# Binder edits at a tyrosine-centred site on a bacterial sigma-70 factor

A tyrosine, one of an adjacent pair on a target helix, stood out at this site, amid aliphatic side chains and scattered charges. The target was a bacterial RNA polymerase sigma factor of the sigma-70 family, possibly a single domain of it, and the binder was a helical miniprotein of 63 residues. All structures and outcomes here came from computational prediction, and none from an assay.

Target sequence: MKNLHDYNLWASLKSGDSKAFSTLYKVYYPLLHNYGLKISNYNTQLTEDCLQDFFLYIYQHRENLANLDSIKPYLYVSFRRSLFRELKMASKKVDYDDKVNHFIDINFSAEDVMIQQEIDAFKQTSIVSLLNELPKRQKEVIYLKYYSDLTTDEIAQVLEINYQSTLNLIHKGIKKLRQNALLNELLKNII

Starting binder sequence: MALELFFAKGFDPSVFFLHQLLIIFYGDDDDELKEELYSIFKDYPKIGEEEYIERVREVIRRR

Co-folded model of the target and the binder:
């Protein structure tokens, strides 16, 4: 069902339907914007400029884009590559095209862990620190799984790693979260 | 997906984080519970915070 909906939306986009582009933009811009902020360490201008160029490219070349069964992983992998290129250029750091180092060290913020009724600002800061102390590979797969709602296969596609490696990273990240005393206390106080 | 529409509509992200914690701690090993939690999460805009928490408690307690 999701793939049929995505297939039809993408086909309409490729045929030049402006409603299809507007729908694509409305659905995915907020998701990619949130991801981009975490990748860019909250460099809002760089992130928004990259997103503008990204969606402009899709619009301008829509008739020549490949057919897709699933839009979401395609947009994530394509945007991730574009933003990573912009970050490397802006940092002026010496960097390699090392496929082992394609993982990005994302940064969670207080907005990512808000639980208004049961958490004070001190606990919120501690949870943010917990998430940001995860190893960068585990941090990114946790974000893609739970904040972007990608399947294991889709995460493997976005990160360009195999399925079993993705499962192992997800498992390691989940294990660290389940073992954390602060998160366990938070859930006990709410449930 | 419903989560993508939820963010696009500007819903409160605090409900989203709690939902993910519930899935991580309770839902990953129990597909029926995962589906019930997701259903309650999708209903949040209509039922509000107090009813959301109460329904979550009921579903978890029944296990």
């Amino acid at each position: 069902m999701k793939n049929l909906h995505d297939y039809n939306l993408w086909a309409s986009l490729k045929s030049g339907d402006s409603k299809a582009f507007s729908t694509l933009y409305k659905v995915y811009y907020p998701l990619l914007h949130n991801y981009g902020l975490k990748i860019s360490n909250y460099n809002t201008q760089l992130t928004e400029d990259c997103l503008q160029d990204f969606f402009l490219y899709i619009y301008q070349h829509r008739e020549n884009l490949a057919n897709l069964d699933s839009i979401k992983p395609y947009l994530y992998v394509s945007f991730r590559r574009s933003l990573f290129r912009e970050l490397k250029m802006a940092s002026k750091k010496v960097d390699y095209d090392d496929k082992v180092n394609h993982f990005i060290d994302i940064n969670f913020s207080a907005e990512d862990v808000m639980i208004q009724q049961e958490i004070d600002a001190f606990k919120q800061t501690s949870i943010v620190s917990l998430l940001n102390e995860l190893p960068k590979r585990q941090k990114e797969v946790i974000y893609l799984k739970y904040y972007s709602d990608l399947t294991t296969d889709e995460i493997a596609q976005v990160l360009e790693i195999n399925y079993q490696s993705t499962l192992n990273l997800i498992h390691k990240g989940i294990k660290k979260l389940r073992q954390n005393a602060l998160l366990n206390e938070l859930l006990k106080n709410i449930i | 997906m419903a989560l993508e529409l939820f963010f696009a509509k500007g819903f409160d992200p605090s409900v989203f984080f709690l939902h993910q914690l519930l899935i991580i701690f309770y839902g990953d090993d129990d597909d029926e519970l995962k589906e019930e939690l997701y259903s309650i999460f999708k209903d949040y805009p209509k039922i509000g915070e107090e009813e959301y928490i109460e329904r979550v408690r009921e579903v978890i307690r029944r296990r």

In the starting model, binder helix 1 lay against the target's Leu31, Lys72 and Asp149. Helix 2 ran along the target's tyrosine pair, Tyr146 and Tyr147, and over a hydrophobic surface that included Val113, Ile115 and Leu187. The loop after it reached target Arg178, and helix 4 met the target's C-terminus. Each round altered the best design so far and was compared with it.

## Helices 1 and 2 across the hydrophobic surface

Round 1 combined F7I, A8M, L18F and F25Y, and predicted affinity increased greatly. Binder Ile7 kept the contact with target Leu31 and added Val27. Met8 lay against target Lys26 and Val27 and made a backbone hydrogen bond to Lys26, which alanine had only grazed. Phe18 reached target Ile115 as well as Ile190. Tyr25 retained target Asn184 and Leu187 but lost Leu177, Arg178 and Leu183.

The larger side chains at 8 and 18 plausibly covered more nonpolar surface, but the binder also shifted as a whole, and no single edit could be credited. All four were carried forward.

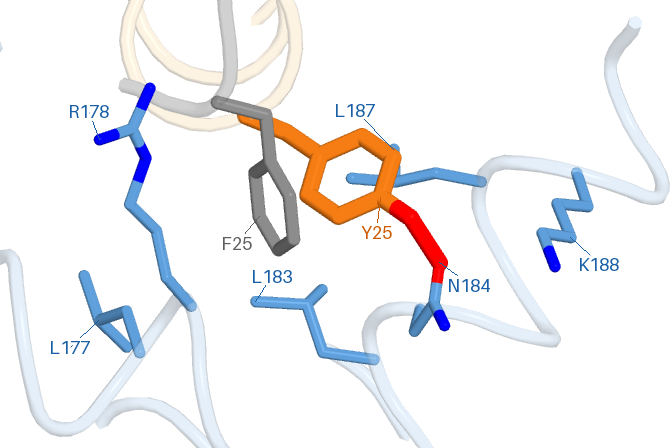
F25Y near target Leu177, Arg178, Asn184 and Leu187, with the old side chain in gray, the new one in orange and target residues in blue. Each close-up shows one of several predicted models, with close polar atoms joined by dashes; the description keeps to bonds found in a majority of the models.

In round 2, M1D, P13A and Q20M were together predicted to weaken binding. Binder Pro13 had rested on target Leu31 and Tyr147, whereas alanine met Asp112. Met20 stayed on target Tyr146 and added Leu177, and Asp1 found no stable partner. The binder moved again, and its Leu3 left target Ser148 and Asp149. Losing the proline ring's nonpolar contacts may have outweighed what methionine added. The edits were dropped.

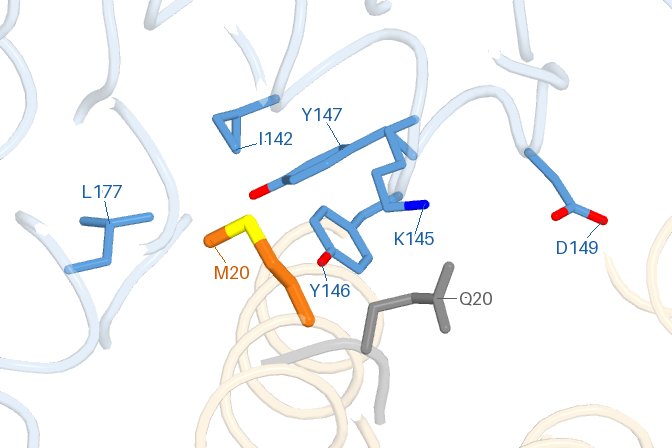
Q20M beside target Tyr146, Tyr147 and Leu177.

## The Arg178 region and helix 4

The round 3 variant, with D28N, E49D and Y52I, was expected to be a much weaker binder and was discarded. It could not be placed on the target with confidence, so its contacts were unknown. Binder Asp28 had formed a salt bridge with target Arg178, which neutral asparagine cannot do. Glu49 had touched target Ile115 and hydrogen-bonded to the backbone of Gln116, possibly beyond the reach of a shorter aspartate. Tyr52 had only brushed target Ile115.

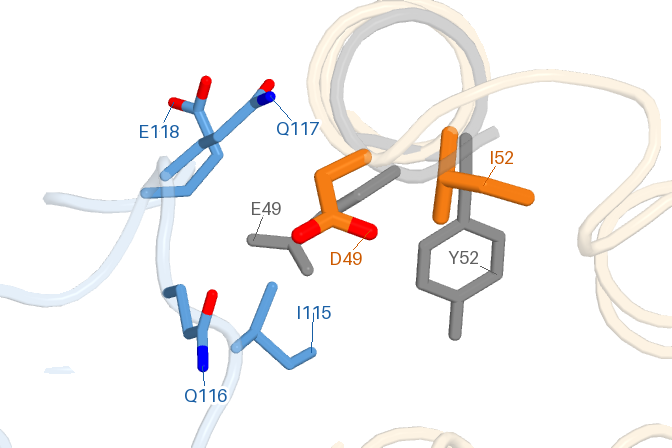
E49D and Y52I laid onto the earlier design's pose, near target Ile115, Gln116 and Glu118.

Round 4 tested I24A alone, and predicted affinity increased. Binder Ala24 still touched target Tyr146 but lacked isoleucine's backbone hydrogen bond to Arg178, and binder Asp28 loosened its hold on that arginine. Elsewhere on helix 2, Ser14 gained target Val113, Leu21 gained Leu131 and Tyr26 gained Leu187. A small, helix-favoring side chain may have let the whole helix settle more closely. This became the best design so far.

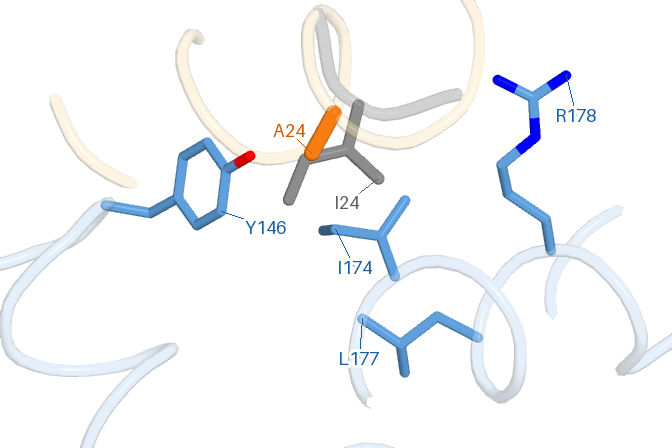
I24A among target Tyr146, Ile174, Leu177 and Arg178.

## Around the tyrosine pair

Round 5 introduced V15F, F16Y, F18Y and E50D, a set predicted to weaken binding sharply. The new tyrosines both formed hydrogen bonds, binder Tyr16 with target Asp149 and Tyr18 with the backbone of target Leu187. Tyr18 also exchanged target Ile119 for Ile115 and Leu187, while Phe15 and Asp50 remained marginal. Binder Tyr26 and Ile60 lost their contacts with target Leu187 and Ile191, respectively. Placing a hydroxyl among aliphatic groups may have cost more in lost hydration than the new bond repaid, but the cause was not isolated. None of the edits was kept.

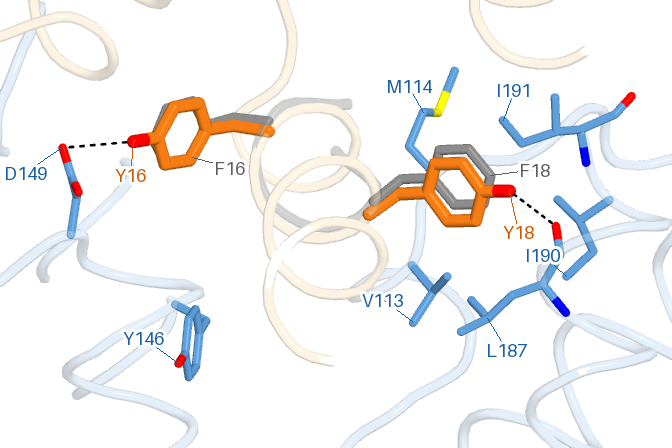
F18Y and F16Y with target Val113, Asp149, Leu187 and Ile190.

With E4R, S14T and R57N in round 6, predicted affinity decreased greatly, and the variant was set aside. Binder Glu4 had lain against target Val27 and Tyr28 and formed a salt bridge with Lys72, although it was also near the like-charged Asp149. Arginine lost Tyr28 and Lys72 and hydrogen-bonded to target His5. Thr14 kept target Asp112 but lost Val113, and Asn57 preserved arginine's contacts with target Ile191. Reversing the charge beside a lysine was a likely contributor.

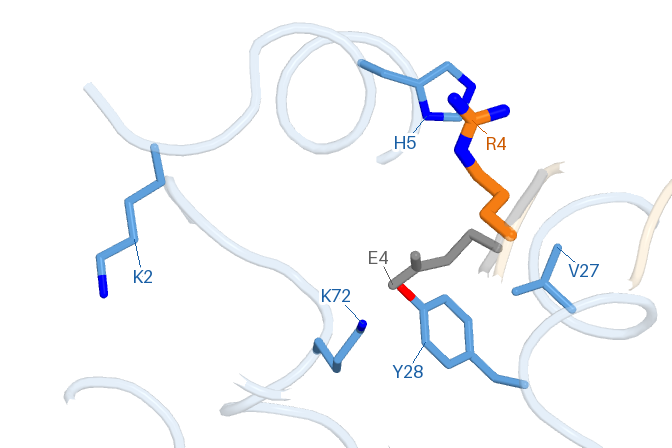
E4R near target His5, Val27, Tyr28 and Lys72.

Round 7 brought F17Y, D28H and R57F, which gave what was expected to be a far weaker binder. Binder Phe17 had occupied a pocket formed by target Phe108, Asp112, Val113, Leu131, Tyr146 and Tyr147. Tyrosine retained only Tyr147 and hydrogen-bonded to target Asn34, suggesting that the pocket did not accommodate its hydroxyl. His28 leaned on target Ile174, and Phe57 touched target Lys188 and Ile191 without arginine's hydrogen bond to the latter's backbone. The round 4 design remained in place.

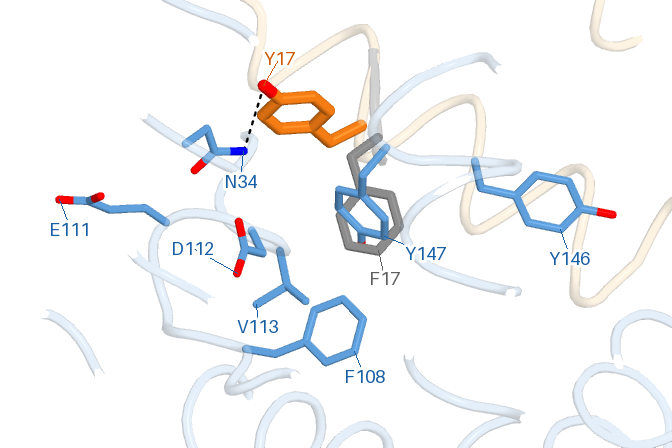
F17Y with target Asn34, Phe108, Val113, Tyr146 and Tyr147.

## Helix 1 and the central pocket

The single edit of round 8, L3P, was predicted to weaken binding and was not adopted. Binder Leu3 had contacted target Leu31, Ser148 and Asp149, with a backbone hydrogen bond to Asp149. Proline kept only a simple contact with Asp149, and binder Pro13 also came away from target Leu31. Proline has no backbone NH to donate and restricts the chain's shape, either of which could have loosened this end of helix 1.

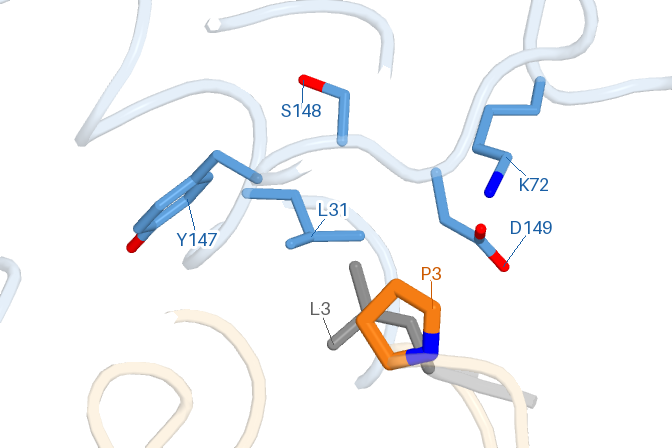
L3P beside target Leu31, Ser148 and Asp149.

Round 9 made F17S alone, and predicted affinity decreased steeply. Binder Ser17 hydrogen-bonded to the backbone of target Tyr146 and touched Tyr147, but lost Phe108, Asp112, Val113 and Leu131. Binder Leu21 gained contact with both target tyrosines, while Pro13 lost target Leu31 and Tyr147. A small polar group evidently could not replace a buried ring, and phenylalanine was retained.

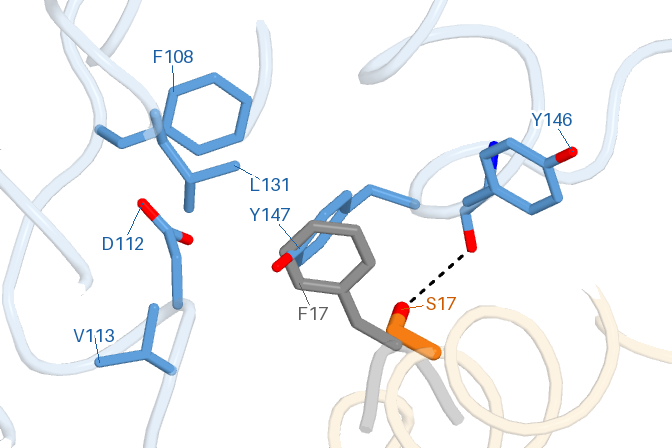
F17S with target Phe108, Val113, Leu131, Tyr146 and Tyr147.

In round 10, M8P was predicted to weaken binding severely. No reliable arrangement of the complex emerged. Binder Met8 had stretched across target Thr23, Lys26 and Val27, with a backbone hydrogen bond to Lys26. Proline lacks that reach and probably distorted helix 1 as well. Methionine stayed.

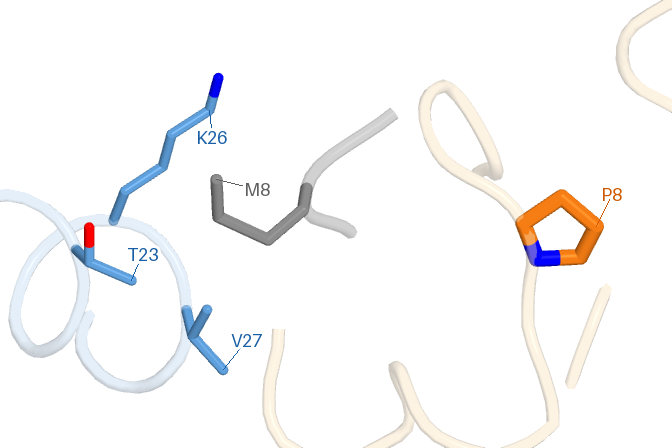
M8P laid onto the earlier design's pose, facing target Thr23, Lys26 and Val27.

Round 11 joined I7A, F17W and D29E, and the resulting design was expected to be a much weaker binder. Its placement on the target was also uncertain. Alanine removed most of the binder side chain that had met target Leu31, tryptophan may have been too large for the pocket, and glutamate lengthened the acid that had paired with target Arg178. These possibilities could not be separated, and all three edits were discarded.

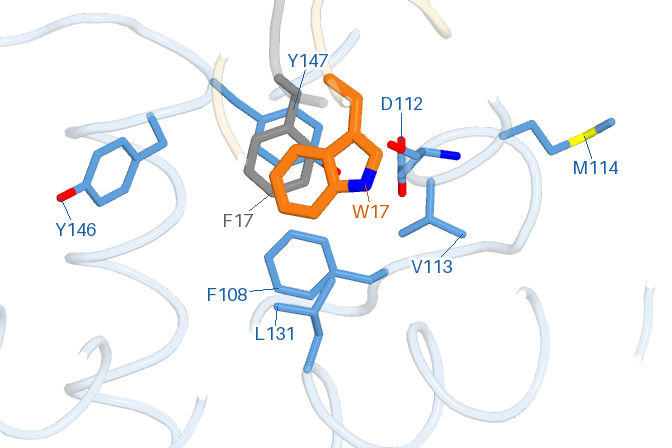
F17W with target Phe108, Val113, Leu131, Tyr146 and Tyr147.

## The C-terminal half of helix 2

For A24F, E50D and I60P in round 12, predicted affinity decreased. Binder Phe24 left target Tyr146 for Ile174, Leu177 and Arg178. Its neighbor Tyr25, which had regained the last two in the round 4 design, lost them again, and binder Leu21 lost target Leu131. Pro60, within helix 4, gave up target Ile191, and Asp50 only skimmed target Gln116. The result agreed with a preference for a small residue at 24, although the proline could also have been responsible. The set was not carried forward.

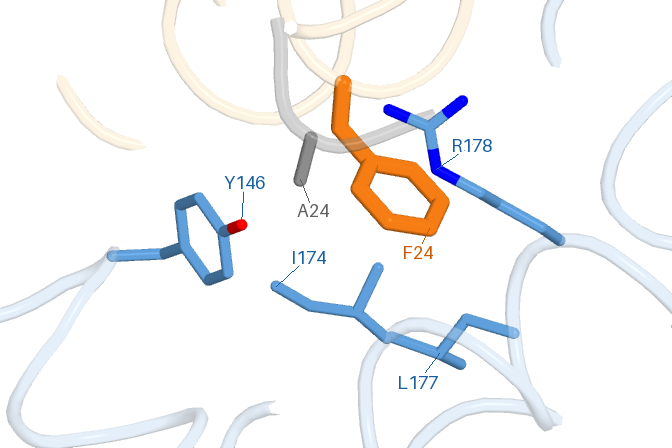
A24F among target Tyr146, Ile174, Leu177 and Arg178.

Round 13 tested L22E, which was predicted to weaken binding greatly and was dropped. The variant had no dependable modelled position on the target. Binder Leu22 had made only glancing contact with target Leu187, so lost contacts did not explain the size of the effect. A charge here may have been poorly tolerated near hydrophobic target surface, or may have disturbed the binder's own core.

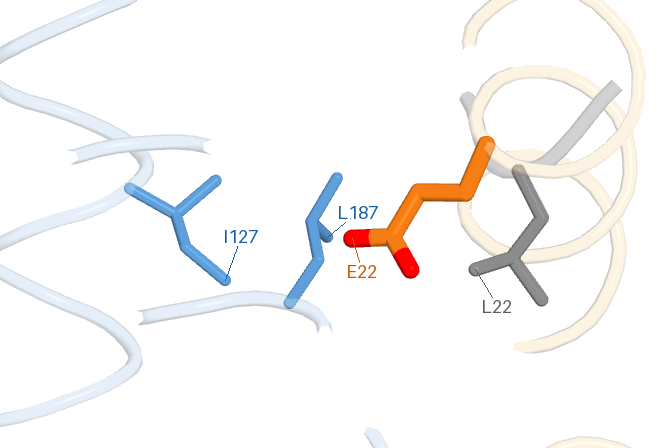
L22E laid onto the earlier design's pose, near target Ile127 and Leu187.

## The flanks at Asp149 and Glu118

Round 14 combined A2T, L3V and E50K, and the variant was expected to be a stronger binder. Binder Glu50 had sat close to the like-charged target Glu118. Lysine lay against that residue and presumably relieved the repulsion, although no salt bridge was modelled. Val3 lost target Ser148 but kept Leu31, Asp149 and the backbone hydrogen bond to Asp149, while Thr2 remained peripheral.

Binder Glu4 gained a hydrogen bond to target Tyr28, Ile7 gained target Pro30 and Ser14 gained target Met114, whereas Met8 lost its bond to target Lys26. The charge reversal offered a plausible explanation but was not tested alone. This became the best design so far.

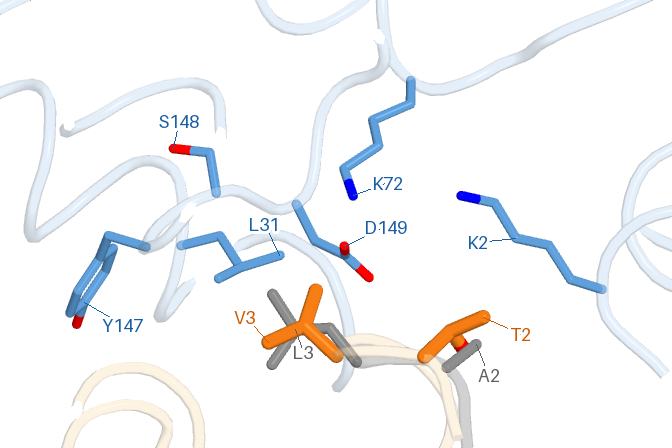
L3V and A2T near target Leu31, Ser148 and Asp149.

In round 15, L5E left predicted affinity essentially unchanged. Binder Leu5 had touched only target Met1, at the flexible end of the chain, and glutamate made no lasting contact. Binder Arg57 gained a hydrogen bond to the backbone of target Ile190. Position 5 appeared to contribute little, and leucine was kept.

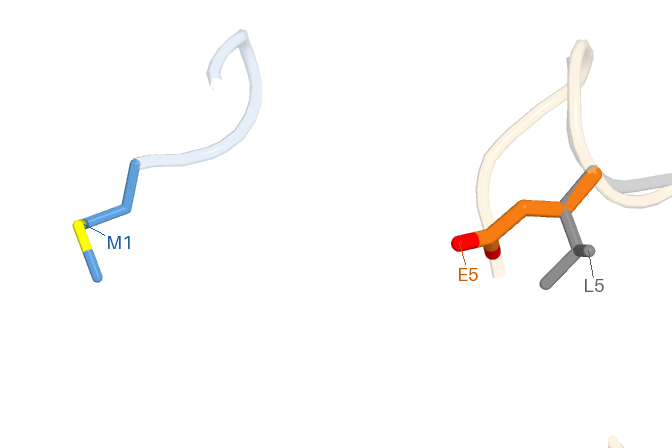
L5E next to target Met1.

## The resulting interface

The best design overall came from round 14 and carried A2T, L3V, F7I, A8M, L18F, I24A, F25Y and E50K. Its interface was modelled with confidence, and it was predicted to bind far more strongly than the starting design.

Final binder sequence: MTVELFIMKGFDPSVFFFHQLLIAYYGDDDDELKEELYSIFKDYPKIGEKEYIERVREVIRRR

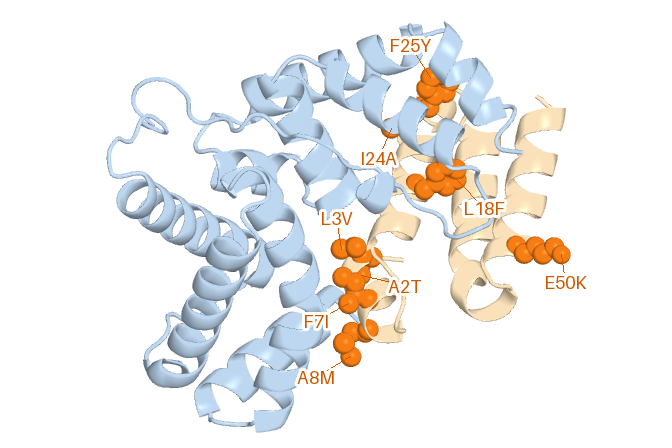
The final complex, with the target in pale blue, the binder in pale orange and side chains that differ from the start as orange spheres.

The predictions favored a hydrophobic helix 2 anchored by Phe17 in the pocket beside target Tyr146 and Tyr147, with a small alanine at 24 and leucine at 22. On helix 1, they favored an aliphatic residue at 3, against target Leu31 and Asp149, and methionine's long side chain at 8. These preferences had support from single edits.

Combined edits and modelled contacts gave more tentative support to binder Ile7 and Pro13 on target Leu31, Phe18 on target Ile115 and Ile190, and Tyr25 near target Asn184 and Leu187. They also favored complementary charges at the edges: an acid at 4 for target Lys72, aspartates at 28 and 29 for target Arg178, and lysine at 50 for target Glu118.

The predictions argued against proline at 3 or 8, a negative charge at 22, bulk at 24, and serine or probably larger rings at 17. Above all, they disfavored giving up well-fitted hydrophobic contacts for new hydrogen bonds.